The target was a Rap1a immunity protein domain-containing protein from Paremcibacter congregatus, with the sequence: MRILLACMMLLGAAPAEAKTLTVAEALAIEARVKTGHFGAQAEMLALGHYVQGMIEGNMSYYHRLRQDNTPTRFCLPTDPGFSFSMQAFFKIMHERKETERDTSAAEAVLQSFETHYPCQN

The site lay on several of its helices and an extended loop. The binder was a nanobody, which began as: QVQLVESGGGLVQPGGSLRLSCVDSRSFFIINAMNWYRQAPGKERELVAALSYRGSTYYADSVKGRFTISRDNAKNTVYLQMRDLKPEDTAVYYCNLKDFFDEDPLPWGQGTQVTVSS

In silico complex, binder last:
């Protein structure tokens, strides 16, 4: 327990440029959870918080743009409602081609929004 | 894992009222809408009400004007207020939602029984 927490804290203390979560890193966490690695549940919780912050931030900015009548690159449904889950997040990660998995997980999410929820404008 | 729990069902006379609750005790969802469904004996499950994450609502024609969906974010609870209940409202009621990619709702919970009879 303490050894794993120390490793995670050391990784979390890495230089700021290492803060961009990649598709590959997200998938590695999922794999460790599936194989029952010690500490994988703590990694999944941390990933969940990261995804929550990313999505809430993006949605706040999206709604600000809609309110200001500024064009957006995707258009979310208003009825029936829209939901986004960690399962959807991992499906987006898995849809990335192997050659593109060293790229930003957040960018992959935004591109998936654009693909699945195009604007009619 | 799904952590949605339905409650508030019961036996009521025609014309009566009930308030159903859907509680999310642990969230795997970042942003969600919430839907109420019902399934009567021998019938397929049907959508009766929906609440978007932004607060807009949908109601099936058979319940419009009688049912009201609402949310208390502080309690992570969505309510279905049912008024002027009729025998045809007898069913097991479920809450669930549709995710970003899914055409199907999450795995169903136990539901809550509503029985309208004299």
């Amino acid at each position: 327990m303490r050894i794993l927490l120390a490793c995670m804290m050391l990784l979390g203390a890495a230089p700021a440029e290492a803060k961009t979560l990649t598709v590959a890193e997200a998938l590695a966490i999922e794999a460790r959870v599936k194989t029952g690695h010690f500490g994988a549940q703590a990694e999944m919780l941390a990933l969940g918080h990261y995804v929550q912050g990313m999505i809430e931030g993006n949605m706040s900015y999206y709604h600000r743009l809609r309110q200001d009548n500024t064009p957006t690159r995707f258009c979310l449904p208003t009825d029936p409602g829209f939901s986004f889950s960690m399962q959807a997040f991992f499906k987006i990660m898995h849809e990335r081609k192997e050659t593109e998995r060293d790229t930003s997980a957040a960018e992959a999410v935004l591109q998936s929004f654009e693909t699945h929820y195009p604007c009619q404008n | 894992q799904v952590q949605l729990v339905e409650s508030g069902g019961g036996l009521v006379q025609p014309g009566g009222s009930l308030r159903l609750s859907c509680v999310d005790s642990r969230s795997f969802f970042i942003i969600n809408a919430m839907n109420w469904y019902r399934q009567a004996p021998g019938k397929e499950r049907e959508l009766v009400a929906a609440l978007s994450y932004r607060g807009s609502t949908y109601y099936a024609d058979s319940v419009k004007g009688r049912f009201t969906i609402s949310r208390d974010n502080a309690k992570n609870t969505v309510y279905l207020q049912m008024r002027d209940l009729k025998p045809e409202d007898t069913a097991v009621y479920y809450c669930n939602l549709k995710d970003f990619f899914d055409e199907d709702p999450l795995p169903w919970g136990q539901g809550t029984q509503v029985t309208v009879s004299s």

Residues are numbered sequentially along each chain, without an antibody numbering scheme. Every structure and every effect on binding came from a computational prediction, and none was measured. In the starting complex, the binder's CDR1 and CDR3 made backbone hydrogen bonds to the target loop around S83 and F84, while CDR2 rested against target H63. Each mutant was made from, and compared with, the current lead, the best design up to that point.

N32Y/F100P was predicted to be detrimental to binding relative to the starting design. Binder N32 had only grazed target S83, but F100 had lain among target residues including F82, F84, F113 and Y117, its backbone hydrogen-bonded to that of S83. The mutant could not be placed reliably. Proline lacks both an aromatic ring and an amide hydrogen, a plausible cause, although the replacements were not tested separately.

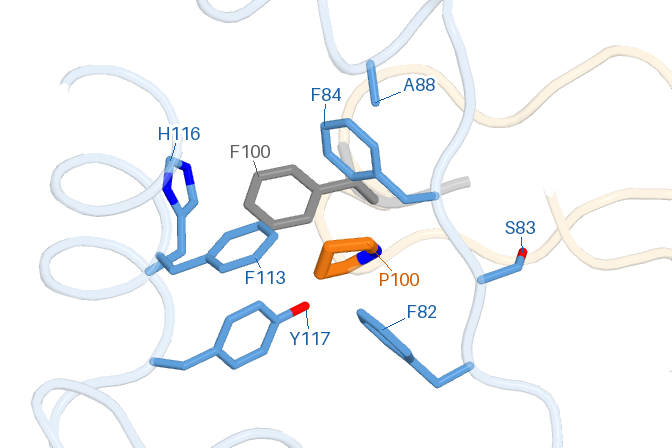
F100P, with the old side chain in gray, the new one in orange and target residues, including F82, F84, F113 and Y117, in blue. Here and below, any dashes link polar atoms that lie close in one sampled model; the description keeps to bonds found in a majority of the models.

With K98H, in CDR3, the nanobody was predicted to bind much like the current lead, which was retained. Lysine had scarcely touched target S83, whereas histidine made a backbone hydrogen bond to it, and binder I31 gained contact with target F82. These additions brought no evident advantage.

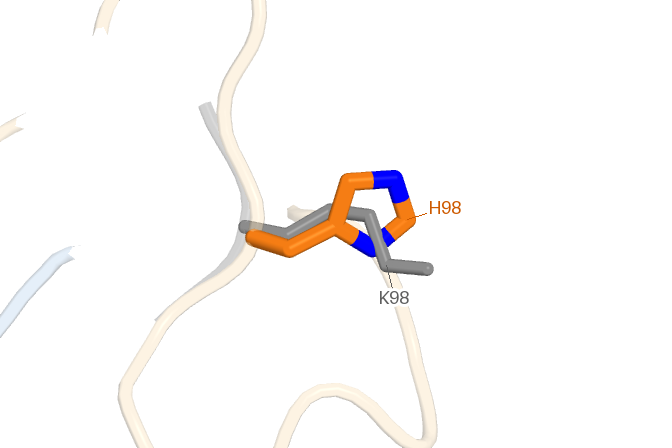
K98H, with no target residue near enough to be drawn.

In the model, Y53R appeared neutral and was not kept. This CDR2 residue moved from target H63 to E56, whose negative charge suits arginine. Gains elsewhere, such as binder Y58 against target P80, may have been offset by losses, including the backbone bond between binder I31 and target F84.

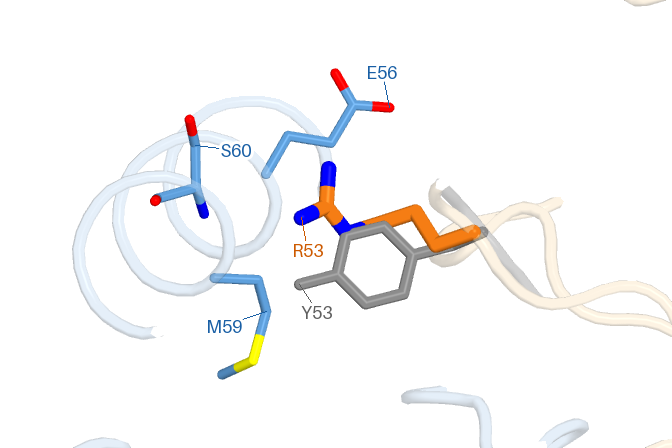
Y53R near target E56, M59 and S60, with the old binder laid onto the new pose.

D102F was predicted to benefit binding and gave the new lead. The CDR3 aspartate had made no steady contact, whereas phenylalanine lay against Q87, A88 and K91 on a target helix. Its ring probably suited the alanine methyl group and the aliphatic stems of the longer side chains. The pose also shifted, bringing binder N35, Y58 and K98 onto target loop residues 80–82 and drawing binder I30 away from target V51 and Q52.

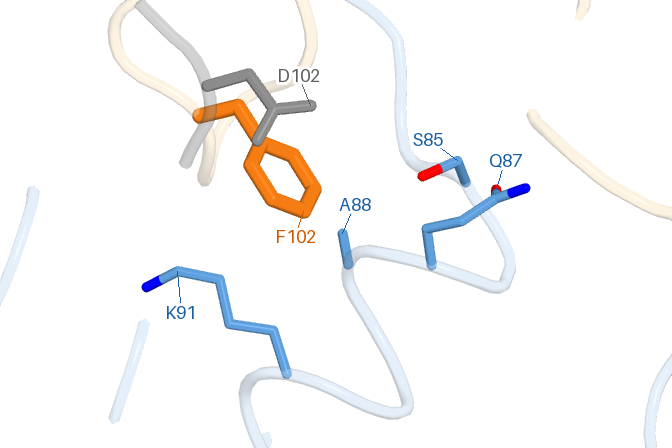
D102F beside target S85, Q87, A88 and K91.

With K98D, the nanobody was expected to bind more loosely, and the lead stood. Lysine had by now settled against target F82, with backbone bonds to G81 and S83, but the mutant yielded no dependable pose. A short, negatively charged side chain may have been a poor neighbor for this loop.

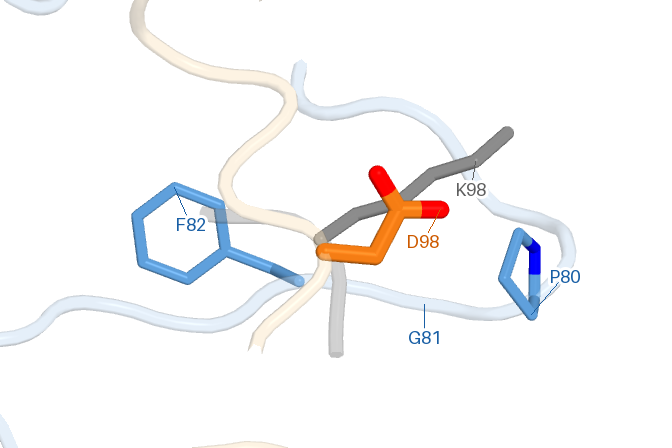
K98D beside target P80, G81 and F82.

I30G/F100L appeared to boost modelled binding, and both replacements were carried forward. Binder I30 no longer had a steady partner, whereas glycine hydrogen-bonded through its backbone to target Q52. Leucine preserved the packing against target P77, F82, F84, F113 and Y117 and the backbone bond to S83, though not the bond to Y117. This hydrophobic pocket thus accepted an aliphatic residue, but neither replacement could be credited alone.

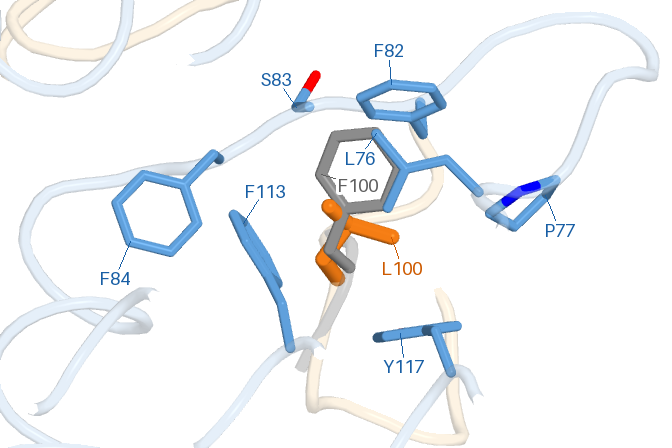
F100L among target residues including P77, F82, F84, F113 and Y117.

F29I/I31Q was predicted to be highly detrimental relative to the current lead. In CDR1, F29 had covered target L45, G48, H49 and M86, and I31 had engaged target I55, M59 and F84. In the shifted pose, the new isoleucine merely brushed target M44 and the glutamine found no steady partner. Losing these hydrophobic contacts probably explained the result, although the share of each position was unresolved.

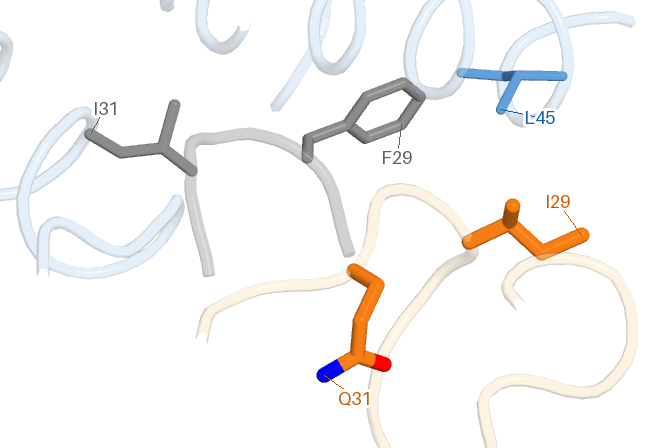
F29I/I31Q near target L45, with the old binder laid onto the new pose.

With I31V, the nanobody was predicted to bind far more loosely. Valine kept the contact with target I55 and the backbone bond to F84, but no longer packed against M59 or F84, and the bond from binder G30 to target Q52 disappeared. Valine is only one carbon smaller than isoleucine, which suggested that this position needed reach as well as hydrophobicity.

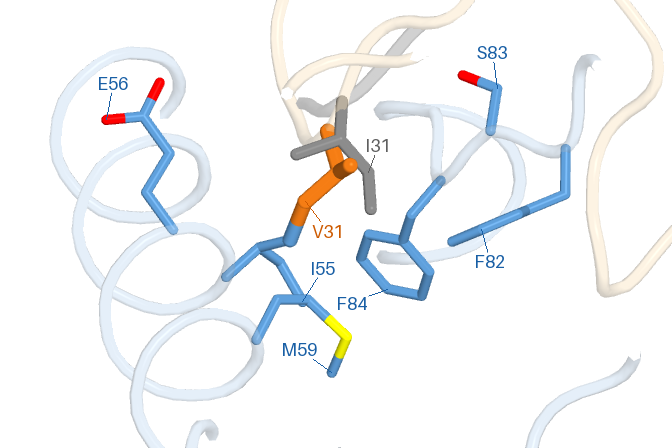
I31V among target residues including I55, M59 and F84.

In the model, A33G appeared to strengthen binding and was adopted. Alanine, in CDR1, had rested on target G81 and F82. Glycine exchanged that packing for a backbone hydrogen bond with F82 while keeping the bond to S83. Removing the methyl group presumably let the main chains approach more closely.

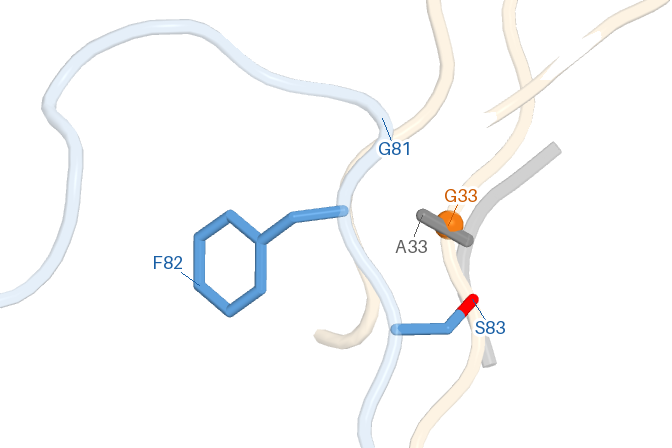
A33G beside target G81, F82 and S83.

R26F/Y53H was computed to be severely detrimental to binding. Binder R26 had only skimmed target S83 and S85, while Y53 now lay against target M59 and F82. The smaller, more polar histidine may have covered that surface poorly, but without a reliable pose or separate mutants the cause remained open.

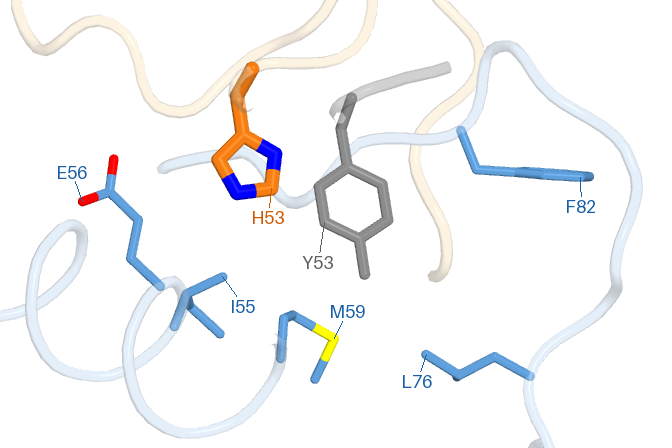
Y53H among target residues including I55, M59 and F82.

With K98H, made this time on the updated lead, binding was predicted to be far looser. The backbone bond from binder residue 98 to target S83 dwindled to a marginal contact, a change that hardly explained so large an effect. The same replacement had earlier been neutral, so its effect evidently depended on the surrounding design.

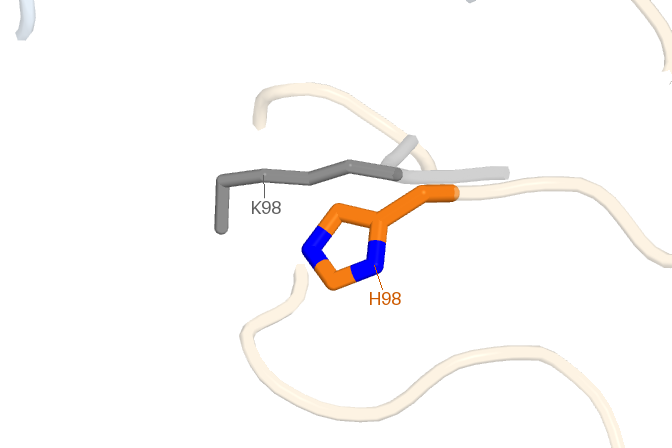
K98H, with no target residue within drawing distance.

F29N/L51Q appeared to compromise modelled binding severely. Asparagine only grazed target G48 and M86, where phenylalanine had packed firmly and also reached L45 and H49. In CDR2, position 51 lost its faint contact with target G81, and in CDR1 the bonds from G30 and G33 to target Q52 and S83 vanished. Loss of the ring seemed the likelier cause, though it was not isolated.

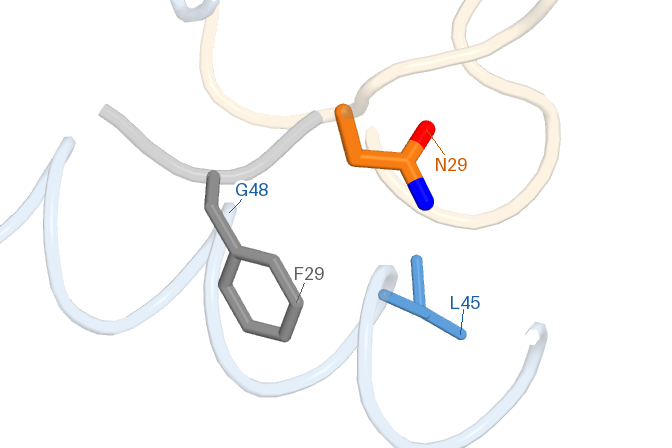
F29N near target L45 and G48, with the old binder laid onto the new pose.

N32H/L97S was predicted to be beneficial, and the mutant became the current lead. Both original residues had made only glancing contact with the target loop. Histidine now leaned on target S85, and serine hydrogen-bonded to target S83 and the backbone of G81. A small hydroxyl-bearing side chain can satisfy polar groups that leucine cannot, although the gain could be assigned only to the pair.

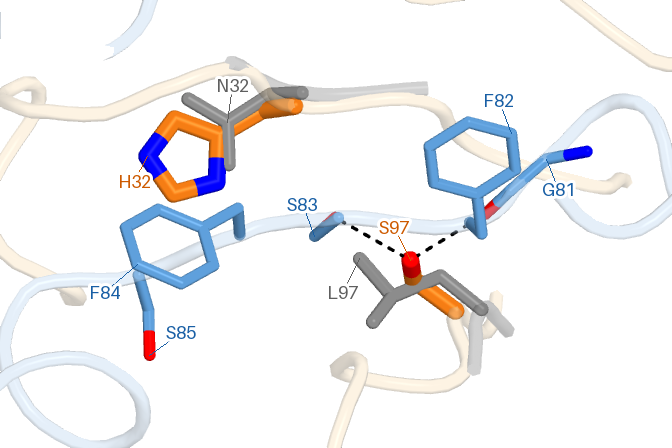
N32H/L97S along target residues G81 to S85.

With F29W, the nanobody was expected to bind about as well as the current lead, and phenylalanine stayed. Tryptophan covered the same target residues, L45, G48, H49 and M86, and extended to Q52. The patch apparently had room for a larger ring without rewarding it.

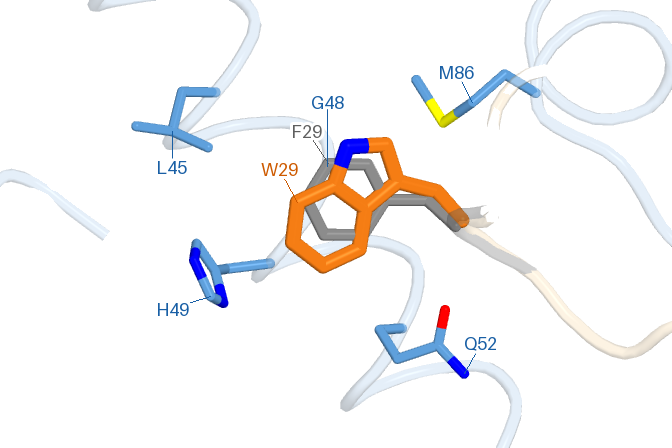
F29W beside target L45, G48, H49, Q52 and M86.

In the model, I31L appeared neutral and was not carried forward. Leucine reproduced the packing against target I55, M59 and F84 and the backbone bond to F84, consistent with the need for reach inferred from valine. Elsewhere, new contacts with target D79, P80 and G81 accompanied the loss of that between binder H32 and target S85.

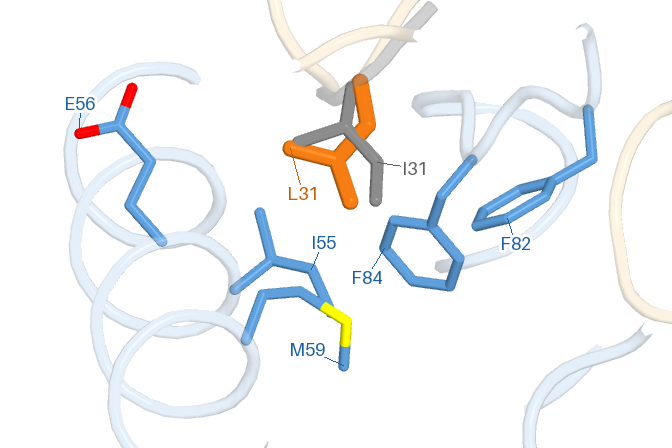
I31L among target residues including I55, M59 and F84.

F28Y was predicted to be neutral for binding, leaving the lead unchanged. Either ring at this CDR1 position barely reached target Q52, so the added hydroxyl probably had little to act on.

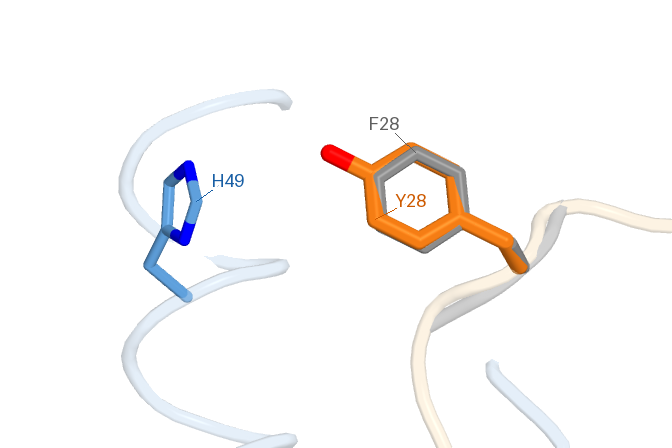
F28Y near target H49.

With G33A, the nanobody was predicted to bind more loosely, and glycine was retained. Alanine again rested on target G81 and F82 at the expense of the backbone bond to F82, and binder S97 lost its bond to target G81. This reversal supported the inference that even a methyl group held the chains apart.

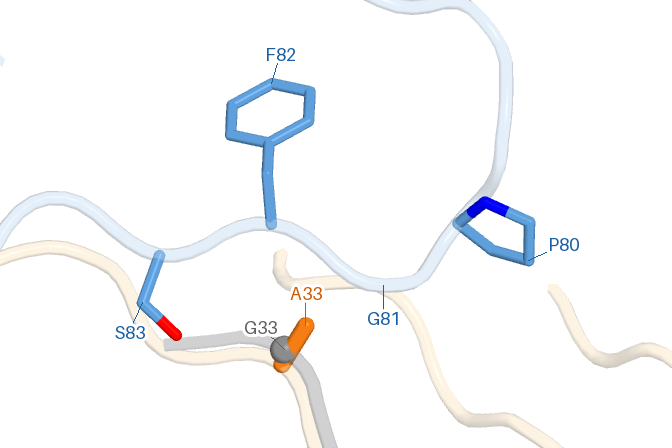
G33A beside target P80, G81, F82 and S83.

The best design overall carried I30G/N32H/A33G/L97S/F100L/D102F. It had a confidently modelled interface and was predicted to bind far better than the starting nanobody. Its sequence was: QVQLVESGGGLVQPGGSLRLSCVDSRSFFGIHGMNWYRQAPGKERELVAALSYRGSTYYADSVKGRFTISRDNAKNTVYLQMRDLKPEDTAVYYCNSKDLFFEDPLPWGQGTQVTVSS

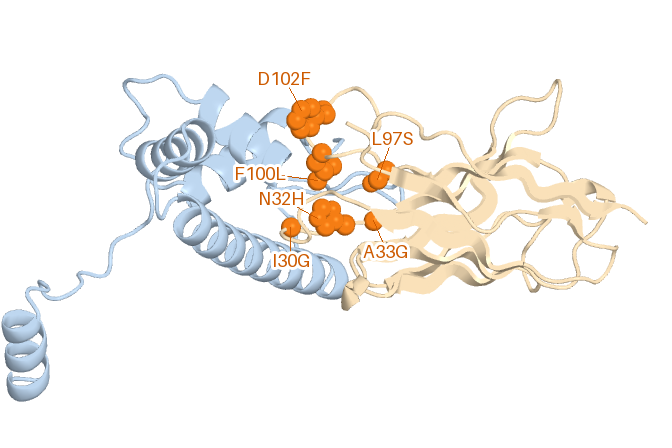
The whole final complex, with the target in pale blue, the binder in pale orange and side chains that differ from the start as orange spheres.

Taken together, the predictions favored a binder that hydrogen-bonded closely along the target loop from G81 to S85 and covered the surrounding helices with hydrophobic side chains. The loop was held by the backbones of binder residues 31, 33, 98 and 100, assisted by S97 and D99, with glycine preferred at 33. Around it, the favored side chains were an aromatic at 29 for the target's L45/H49/M86 patch, isoleucine or leucine at 31 for target I55 and M59, leucine or phenylalanine at 100 for the pocket around target F82 and F113, and phenylalanine at 102 for target Q87, A88 and K91. Binder F101, never varied, also packed broadly, while G30, H32 and S97 were favored only within paired replacements. The predictions argued against a shorter side chain at 31, alanine at 33 and aspartate or histidine at 98 and, less certainly because they came in pairs, against losing the ring at 29, glutamine at 31, histidine at 53 and proline at 100.